# Side-chain choices for an antibody against cyclic pyranopterin monophosphate synthase

The target is cyclic pyranopterin monophosphate synthase from Agaricomycetes fungi, an enzyme of molybdenum cofactor biosynthesis. The site consists mainly of helices and adjoining loops, where hydrophobic side chains lie among charged ones.

Target sequence: MVDVSDKSVTKRTATAIGRIYIPPIAYDLVVSDYPVDNDNAVEDGKTEAKTKALRKGDALTAAQLAAIMGSKKTHDLIPLCHPLPLTKVAVTLTPERDENVSGTHRHSIKCQATVTTEGKTGVEMEALTAVSVGLLTVWDMLKAVAGKEMVIGDIYVSEKSGGRSGDFSLSR

The binder is an antibody Fv with chains VH and VL.

Starting sequences: VH: QITLKESGPTLVKPTQTLTLTCTVSGFELAKRIMHWIRQPPGKALEWLGVIYVMGVTLYNAAFMSRLTITKDNSKNQVVLTMNNMDPVDTATYYCARLDLLTLALDYWGQGTLVTVSS VL: DIQMTQSPSSLSASVGDRVTITCKASQDIDGKLAWYQQKPGKAPKLLIYDASSRFTGVPDRFSGSGYGTDFTFTISSLQPEDIATYFCQQSDALPYTFGQGTKLEIK

Structure prediction before any mutation:
């Protein structure tokens, strides 16, 4: 009986994509410059902090950071995942509006995470975890405005490279 | 000082189109969400529709075939157009501003009474 | 649509009295409820948002409480200038819906 060699160490990359579907009021908050209106403010620290966090870009920046941090903690969350030394985690969050769709799927935030390691194991789980944590952070930032109208979904691996399975790309 | 003022006809004949203009001052219309609400005599307030900062509109399903809300940020105006008016559409019409932090209508116009009769 | 049932429809009270008005939502709206004051011939004024938070410049005799479906608006010591109609409004879902109003008079 012949033993097989260990898998080779290679550069391994995976990209995951997911979306949070949001009502128009929440989309408006994300893409517009929301003014601070001192005439309307009740001066408590909670209200002021929430206003600052909801400015254009701040919610998406918080989600980006959370996604990056979440990818590095994948082994803490997914019981059969081993710790991996990640060499790169790139996360983007992009507002999307589909003019040809009405209802709950017309407005969304797309989270895309690309994770890179050098090792013997792919990083699909780290990419999926980054997207998942990023989208949960968007949910948390928007929940006061969006009410009960948000849906996280369409989470998938869109690309990977390296490893024995070869490269693939999936567009959705 | 924040002000909202509805203007337009006070008497409309059945089947005619109503056009009301909300003129605002004391804030940037381009950065605010605006609503239209009406109150028929002796009845509760009825929400008609909203125009968002980005220009998306949503309408109450009961009226949506007859309603159009537009805005002109350069003129500080929000315009309500309601087709095929009927005597049951007699009401006081209000524009109001939404505050996103409180989710409340923080400033309203005085309203304008529109009577629909022959 | 979320129905808002407000009671009473009218109320007479004396200066200095505690006044209580209630609103009930047909479904859970968390704390997404506002109270407005409207004097005859005038624009409505926001008094309370998020069920219990006073809007800027609103006297502290006005208060609100509640969460879920049952909400209460209170004037702790009625003043002559508080003669008005009061409305609740839910902001949890579109269409926004309103209570029918409570007309408050001084005895």
């Amino acid at each position: 009986m012949v033993d097989v060699s260990d898998k080779s160490v290679t550069k391994r990359t995976a990209t995951a994509i997911g979306r949070i579907y949001i009502p128009p009021i929440a989309y408006d908050l994300v893409v517009s410059d929301y003014p601070v209106d001192n005439d309307n403010a009740v001066e408590d620290g909670k209200t002021e902090a929430k206003t600052k966090a909801l400015r254009k870009g701040d919610a998406l920046t918080a989600a980006q950071l959370a996604a990056i941090m979440g990818s590095k903690k994948t082994h803490d969350l997914i019981p059969l995942c081993h710790p991996l030394p990640l060499t790169k985690v790139a996360v983007t969050l992009t507002p999307e509006r589909d003019e040809n769709v009405s209802g709950t799927h017309r407005h969304s935030i797309k989270c895309q995470a690309t994770v890179t390691t050098e090792g013997k194991t792919g990083v699909e789980m780290e990419a999926l975890t980054a997207v998942s944590v990023g989208l949960l952070t968007v949910w948390d930032m928007l929940k006061a405005v969006a009410g009960k109208e948000m849906v996280i979904g369409d989470i998938y691996v869109s690309e990977k490279s390296g490893g024995r399975s070869g490269d693939f790309s999936l567009s959705r | 000082q924040i002000t909202l003022k509805e203007s337009g006809p006070t008497l409309v004949k059945p089947t005619q189109t109503l056009t009301l203009t909300c003129t605002v001052s004391g804030f940037e219309l381009a950065k605010r969400i605006m609503h239209w609400i009406r109150q028929p005599p002796g009845k509760a307030l009825e929400w008609l529709g909203v125009i968002y900062v980005m220009g998306v509109t949503l309408y109450n399903a009961a009226f949506m075939s007859r309603l159009t809300i537009t805005k002109d940020n350069s003129k500080n105006q929000v315009v309500l157009t309601m087709n095929n008016m009927d005597p049951v559409d007699t009401a006081t019409y209000y524009c109001a501003r939404l505050d996103l932090l409180t989710l409340a209508l923080d400033y309203w116009g005085q309203g304008t009474l529109v009577t629909v009769s022959s | 649509d979320i129905q808002m049932t407000q009671s009473p429809s009218s109320l007479s009270a004396s200066v200095g009295d505690r006044v209580t008005i209630t609103c009930k939502a047909s479904q859970d709206i968390d704390g997404k409820l506002a109270w407005y004051q409207q004097k005859p011939g005038k624009a409505p004024k926001l008094l309370i948002y998020d069920a219990s938070s006073r809007f800027t410049g609103v006297p502290d005799r006005f208060s609100g409480s509640g969460y879920g479906t049952d909400f209460t608006f209170t004037i702790s010591s009625l003043q002559p200038e508080d003669i008005a109609t009061y409305f609740c409004q839910q902001s949890d879902a579109l269409p926004y819906t309103f209570g029918q109003g409570t007309k408050l008079e001084i005895k």

Residues are numbered sequentially along each chain, not by an antibody scheme. All structures and effects on binding described here are computed predictions, not laboratory measurements. Each round is compared with the parent sequence, meaning the best design up to that point.

## Round 1: VH Y52F

VH Tyr52, in CDR-H2, rests against target Pro24, Ile25 and Asp28. What is the net effect on binding when it becomes phenylalanine?

Prediction: A large loss. The variant cannot be placed reliably on the target, so tyrosine stays. Only the hydroxyl is removed, which suggests that it matters to the interface or the loop's shape, although the parent's contacts do not reveal how.

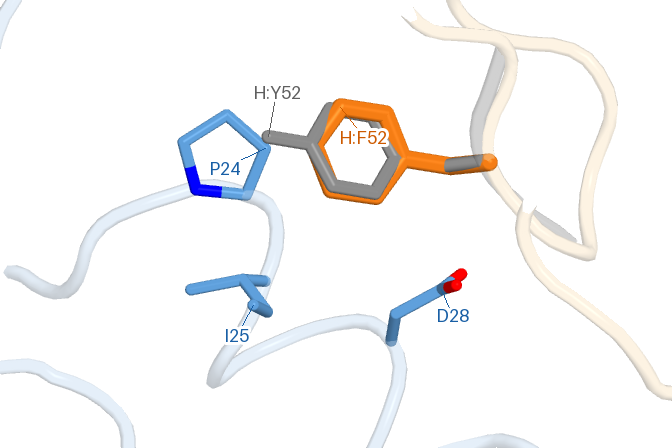
VH Y52F is overlaid on the parent's pose, with the old side chain gray, the new one orange, and target Pro24, Ile25 and Asp28 blue. Here and below, any dashes link polar atoms that lie close in one sampled model; the discussion ignores those that don't recur across predictions.

## Round 2: VH Y52Q/R97Y

Glutamine now replaces the same tyrosine, while VH Arg97, a CDR-H3 residue that grazes target Asp37 and Asn40, becomes tyrosine. Should this pair be avoided?

Prediction: Yes, modelled binding drops sharply, and the pair is discarded. Again no dependable pose emerges. Losing the ring that covers target Pro24 and Ile25 is a plausible cause, but the two substitutions cannot be judged separately.

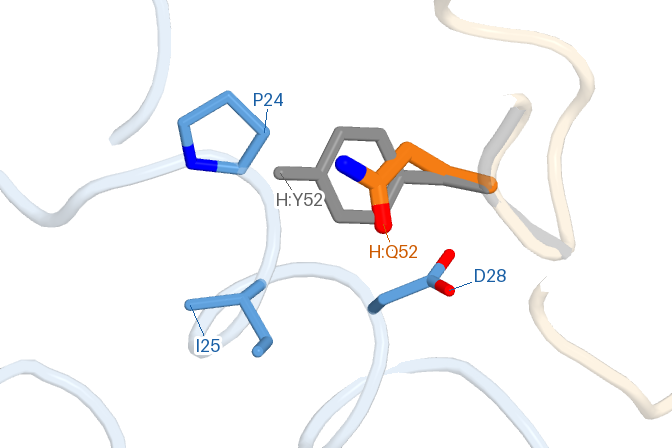
VH Y52Q is overlaid on the parent's pose beside target Pro24, Ile25 and Asp28.

## Round 3: VH V56T

VH Val56, in CDR-H2, leans on target Pro24. Is the threonine variant a weaker or stronger partner for the target?

Prediction: Stronger, it appears, and V56T enters the parent sequence. Threonine keeps the Pro24 contact, adds packing against target His105 and His107, and hydrogen-bonds to target Arg97 and His107. The backbone of VH Met54 also gains a hydrogen bond to target Arg97. This polar edge of the site probably suits a side chain with a polar group better than a pure hydrocarbon.

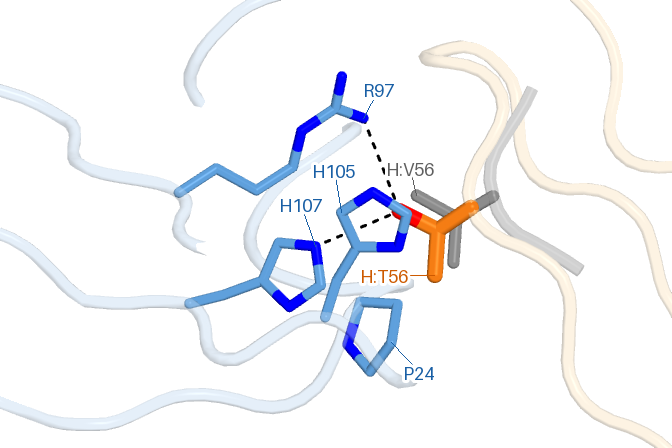
VH V56T is shown with target Pro24, Arg97, His105 and His107.

## Round 4: VH T56Y

VH Thr56 touches target Pro24 and His105 and hydrogen-bonds to target Arg97 and His107. What is the net effect of putting tyrosine here?

Prediction: Essentially none, so threonine stays. Tyrosine loses the hydrogen bonds and lies against target Pro24, Arg106 and His107. Packing by its broad ring may make up the difference.

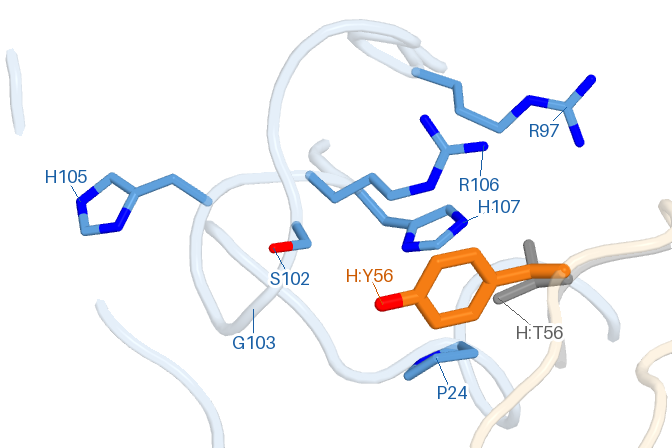
VH T56Y is shown among target residues including Pro24, Arg97, His105, Arg106 and His107.

## Round 5: VH Y107L

VH Tyr107, at the end of CDR-H3, only brushes target Asn40. Should leucine be avoided here?

Prediction: Not necessarily; it is about neutral, and the parent sequence stands. Leucine makes no lasting contact with the target, and the tyrosine seems to offer little to lose.

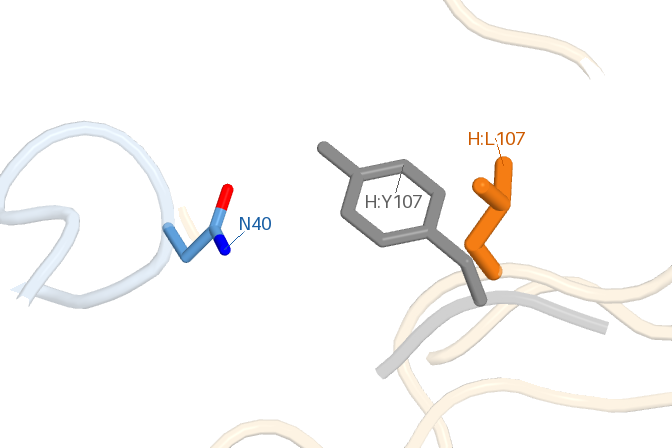
VH Y107L is shown near target Asn40.

## Round 6: VH G55W/R97N

VH Gly55, in CDR-H2, has marginal contact with target Arg97, while the binder's own VH Arg97 skims target Asn40. With tryptophan and asparagine in their respective places, is the variant a weaker or stronger partner?

Prediction: Apparently neither, and the pair is not kept. Tryptophan still hardly reaches target Arg97, asparagine has no stable target contact, and VH Arg32 loses its packing against target Pro35. Both positions look peripheral, though opposing effects could be cancelling.

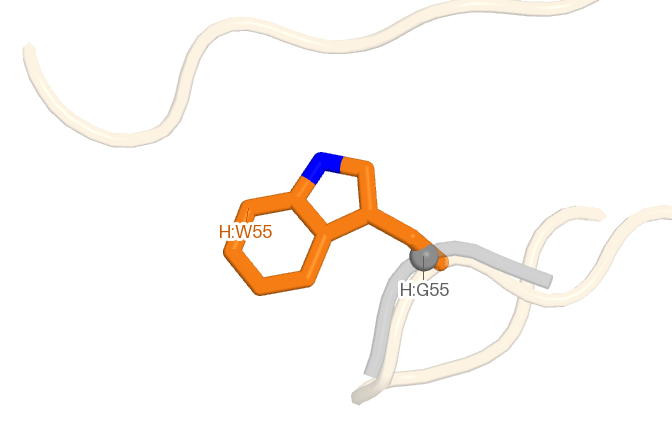
VH G55W is shown with no target residue close enough to draw.

## Round 7: VH L101Q

VH Leu101, in CDR-H3, sits against target Val36 and Thr51. What is the net effect on binding of a change to glutamine?

Prediction: No appreciable effect, so leucine remains. Glutamine instead packs against target Tyr34, with a backbone hydrogen bond to that residue. One set of contacts seems to replace another of similar worth.

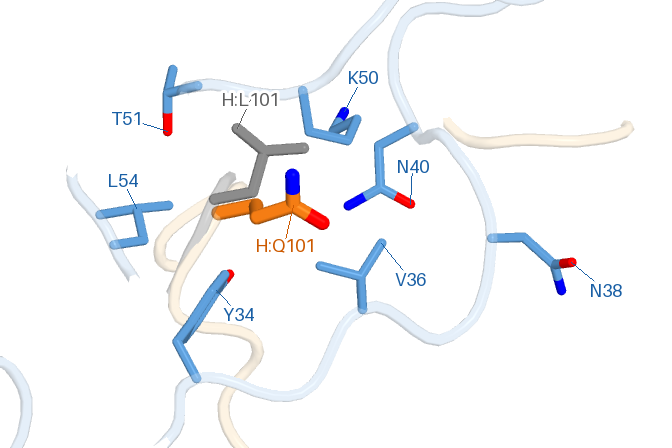
VH L101Q is shown among target residues including Tyr34, Val36 and Thr51.

## Round 8: VH Y107K

VH Tyr107, still just within reach of target Asn40, now becomes lysine. Should this added positive charge be avoided?

Prediction: Not necessarily; expected binding is much the same, and tyrosine is retained. Like leucine, lysine finds no consistent partner on the target. Tolerance of such different side chains suggests a position outside the working interface.

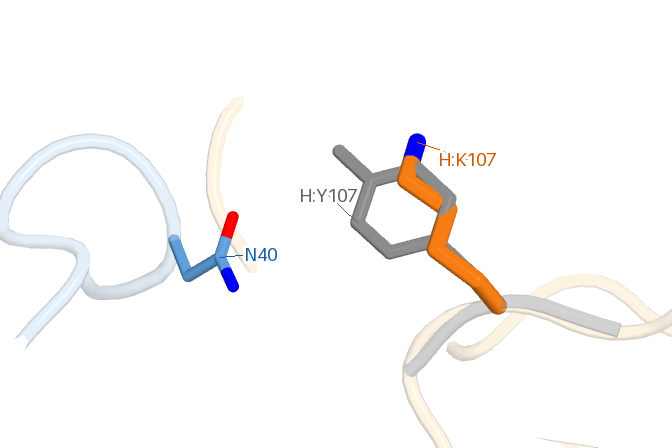
VH Y107K is shown near target Asn40.

## Round 9: VH V53I/T57I

In CDR-H2, VH Val53 meets target Asp28 through packing and a backbone hydrogen bond, whereas VH Thr57 has no regular target contact. Does isoleucine at both positions make a weaker or stronger partner?

Prediction: Stronger, it appears, and both substitutions are carried forward. VH Ile53 preserves the Asp28 contacts and reaches target Ser32, while VH Ile57 remains unengaged. Elsewhere, VL Asp28 recovers a backbone hydrogen bond to target Lys148 seen in the starting design. The extra carbon at position 53 may improve the fit, but neither substitution is tested alone, so neither can take the credit.

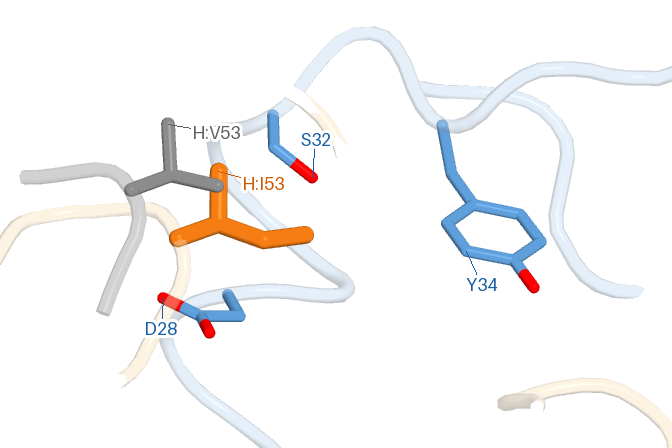
VH V53I is shown with target Asp28, Ser32 and Tyr34.

## Round 10: VH T56H

In this parent sequence, VH Thr56 touches target Pro24 and His107 and hydrogen-bonds to target Arg97 and His107. What is the net effect of histidine?

Prediction: Little or none, and threonine is kept. Like tyrosine, histidine gives up the hydrogen bonds and rests on target Pro24, Arg106 and His107. Those bonds therefore seem dispensable when a polar ring supplies packing.

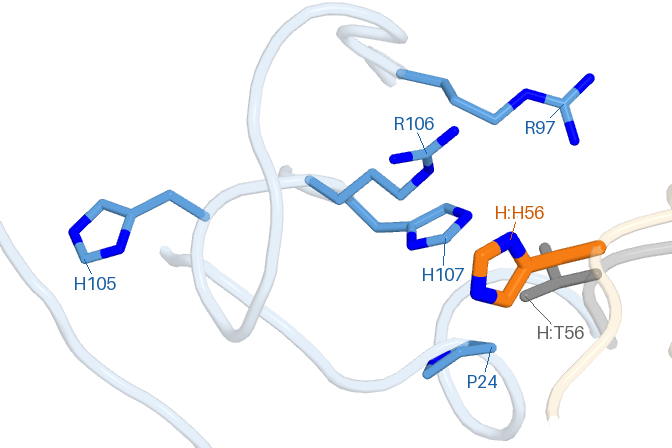
VH T56H is shown with target Pro24, Arg97, His105, Arg106 and His107.

## Round 11: VH R32F

VH Arg32, in CDR-H1, forms a salt bridge with target Asp37 and both packs against and hydrogen-bonds to target Tyr34. Should a change to phenylalanine be avoided?

Prediction: No, it boosts modelled binding and joins the parent sequence. Phenylalanine trades those contacts for packing against target Pro35. VH Asp99 and Leu100 also lose hydrogen bonds to target Tyr34, but Leu100 gains contact with target Asp28, and VL Lys32 now hydrogen-bonds to the backbone of target Ala144 and Val145.

Aromatic rings pair well with proline, and exposed salt bridges often contribute little because water competes for the charges. The gain may reflect this exchange, the adjustments elsewhere, or both.

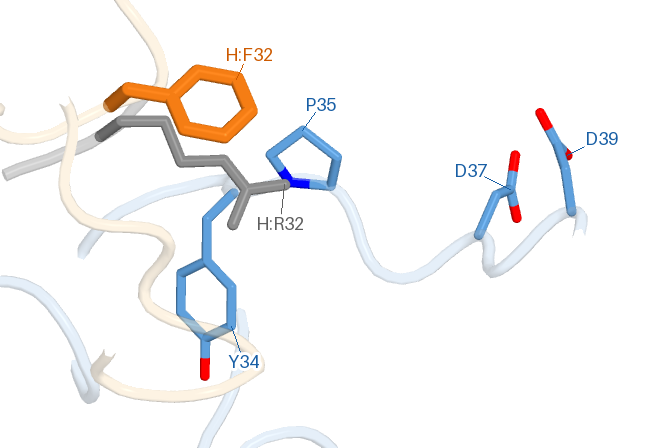
VH R32F is shown with target Tyr34, Pro35, Asp37 and Asp39.

## Round 12: VL D30Q

VL Asp30, in CDR-L1, makes a salt bridge with target Lys148. Is the uncharged glutamine variant a weaker or stronger partner?

Prediction: Apparently neither, so aspartate stays. Glutamine makes only glancing contact with target Ala144 and Lys148. VL Asp28 and Asp92 also engage that lysine in the parent, which may make this bridge expendable.

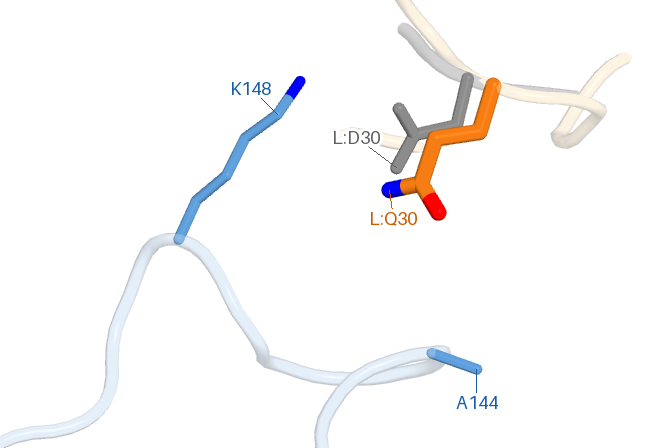
VL D30Q is shown with target Ala144 and Lys148.

## Round 13: VH L103N

VH Leu103, in CDR-H3, nestles among target Ile25, Leu29, Thr47 and Thr51. What is the net effect on binding when it becomes asparagine?

Prediction: A net loss, and leucine is retained. Asparagine keeps only a faint contact with target Ile25. VL Lys32 loses its bond to target Val145, and VL Asp92 its packing against target Lys148. New contacts from VH Phe32, Asp99 and Leu100 to target Tyr34 do not compensate. A polar amide is probably a poor match for this largely nonpolar patch.

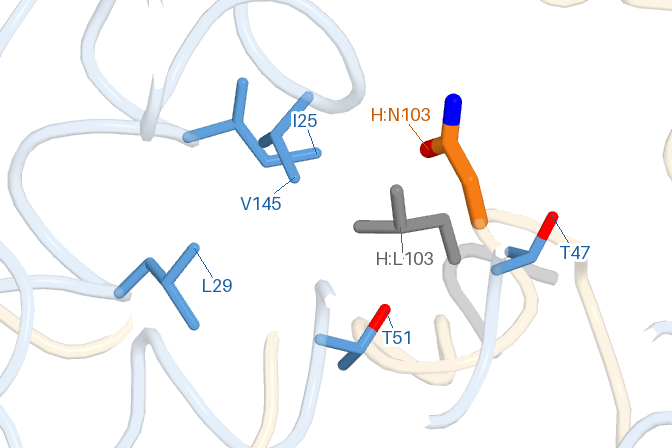
VH L103N is shown with target Ile25, Leu29, Thr47, Thr51 and Val145.

## Round 14: VH L98A

VH Leu98, in CDR-H3, scarcely reaches target Ile25. Should trimming it to alanine be avoided?

Prediction: Yes, computed binding falls steeply, and the substitution is rejected. Alanine has no persistent target contact. VH Leu101 moves from target Val36 to Tyr34, VH Met54 gains packing against target Asp28, and VL Lys32 loses its bonds to target Ala144 and Val145. Leucine's direct contact cannot explain so large an effect; it may instead brace CDR-H3 and position its neighbors.

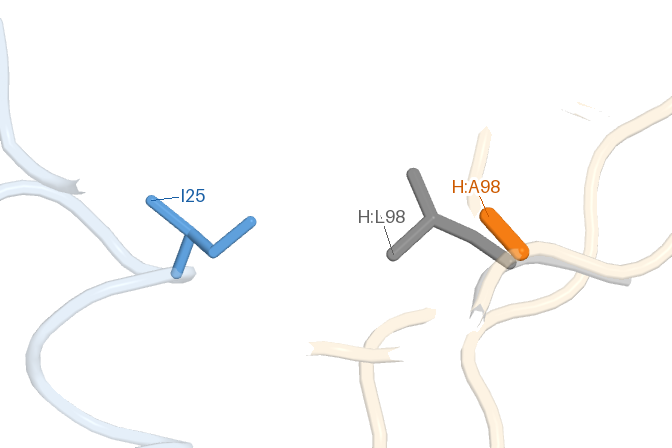
VH L98A is shown near target Ile25.

## Round 15: VH L100H

VH Leu100, in CDR-H3, fits against target Ile25, Asp28, Leu29 and Tyr34. Is the histidine variant a weaker or stronger partner?

Prediction: Much weaker, it appears, so leucine stays. The binder shifts on the target, histidine merely grazes target Ser32, and VH Met54 loses contact with target Val31. A flat, polar ring probably cannot fill the mostly hydrophobic space that leucine occupies.

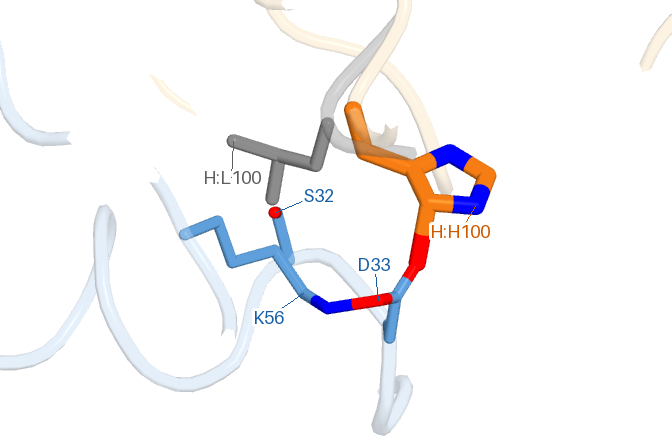
VH L100H is shown with the parent overlaid on the new pose, near target Ser32, Asp33 and Lys56.

## The resulting design: VH R32F/V53I/V56T/T57I

The best design carries these four VH substitutions and an unchanged VL. It is predicted to bind far better than the starting design, and its interface is modelled with confidence.

Final sequences: VH: QITLKESGPTLVKPTQTLTLTCTVSGFELAKFIMHWIRQPPGKALEWLGVIYIMGTILYNAAFMSRLTITKDNSKNQVVLTMNNMDPVDTATYYCARLDLLTLALDYWGQGTLVTVSS VL: DIQMTQSPSSLSASVGDRVTITCKASQDIDGKLAWYQQKPGKAPKLLIYDASSRFTGVPDRFSGSGYGTDFTFTISSLQPEDIATYFCQQSDALPYTFGQGTKLEIK

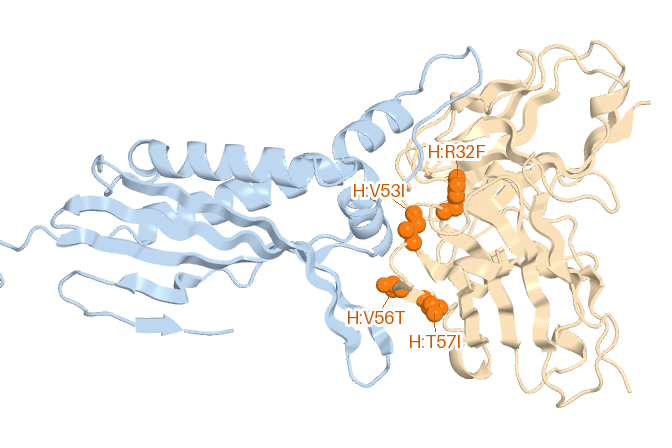
The whole final complex is shown with the target pale blue, the binder pale orange, and side chains that differ from the start as orange spheres.

## What this target wants from a binder

The predictions favor hydrophobic coverage of target Ile25 and Leu29 by VH Leu100 and Leu103, probably supported by VH Leu98. Beside them, VH Tyr52 covers target Pro24, Ile25 and Asp28 and appears to need its hydroxyl.

Around this center, they favor phenylalanine over arginine at VH 32, next to target Pro35, and isoleucines at VH 53 and 57 taken as a pair. VH 56, facing target Pro24 and His107, does best with a side chain that combines packing and a polar group: threonine, tyrosine and histidine serve about equally. Acidic VL residues gather around target Lys148, although the charge at VL 30 can be spared. VH 101 and 107 tolerate the substitutions tried, as do VH 55 and 97 in the G55W/R97N pair.

The predictions argue against replacing VH Tyr52, putting polar side chains at VH 100 or 103, and shortening VH Leu98, however little of the target it touches.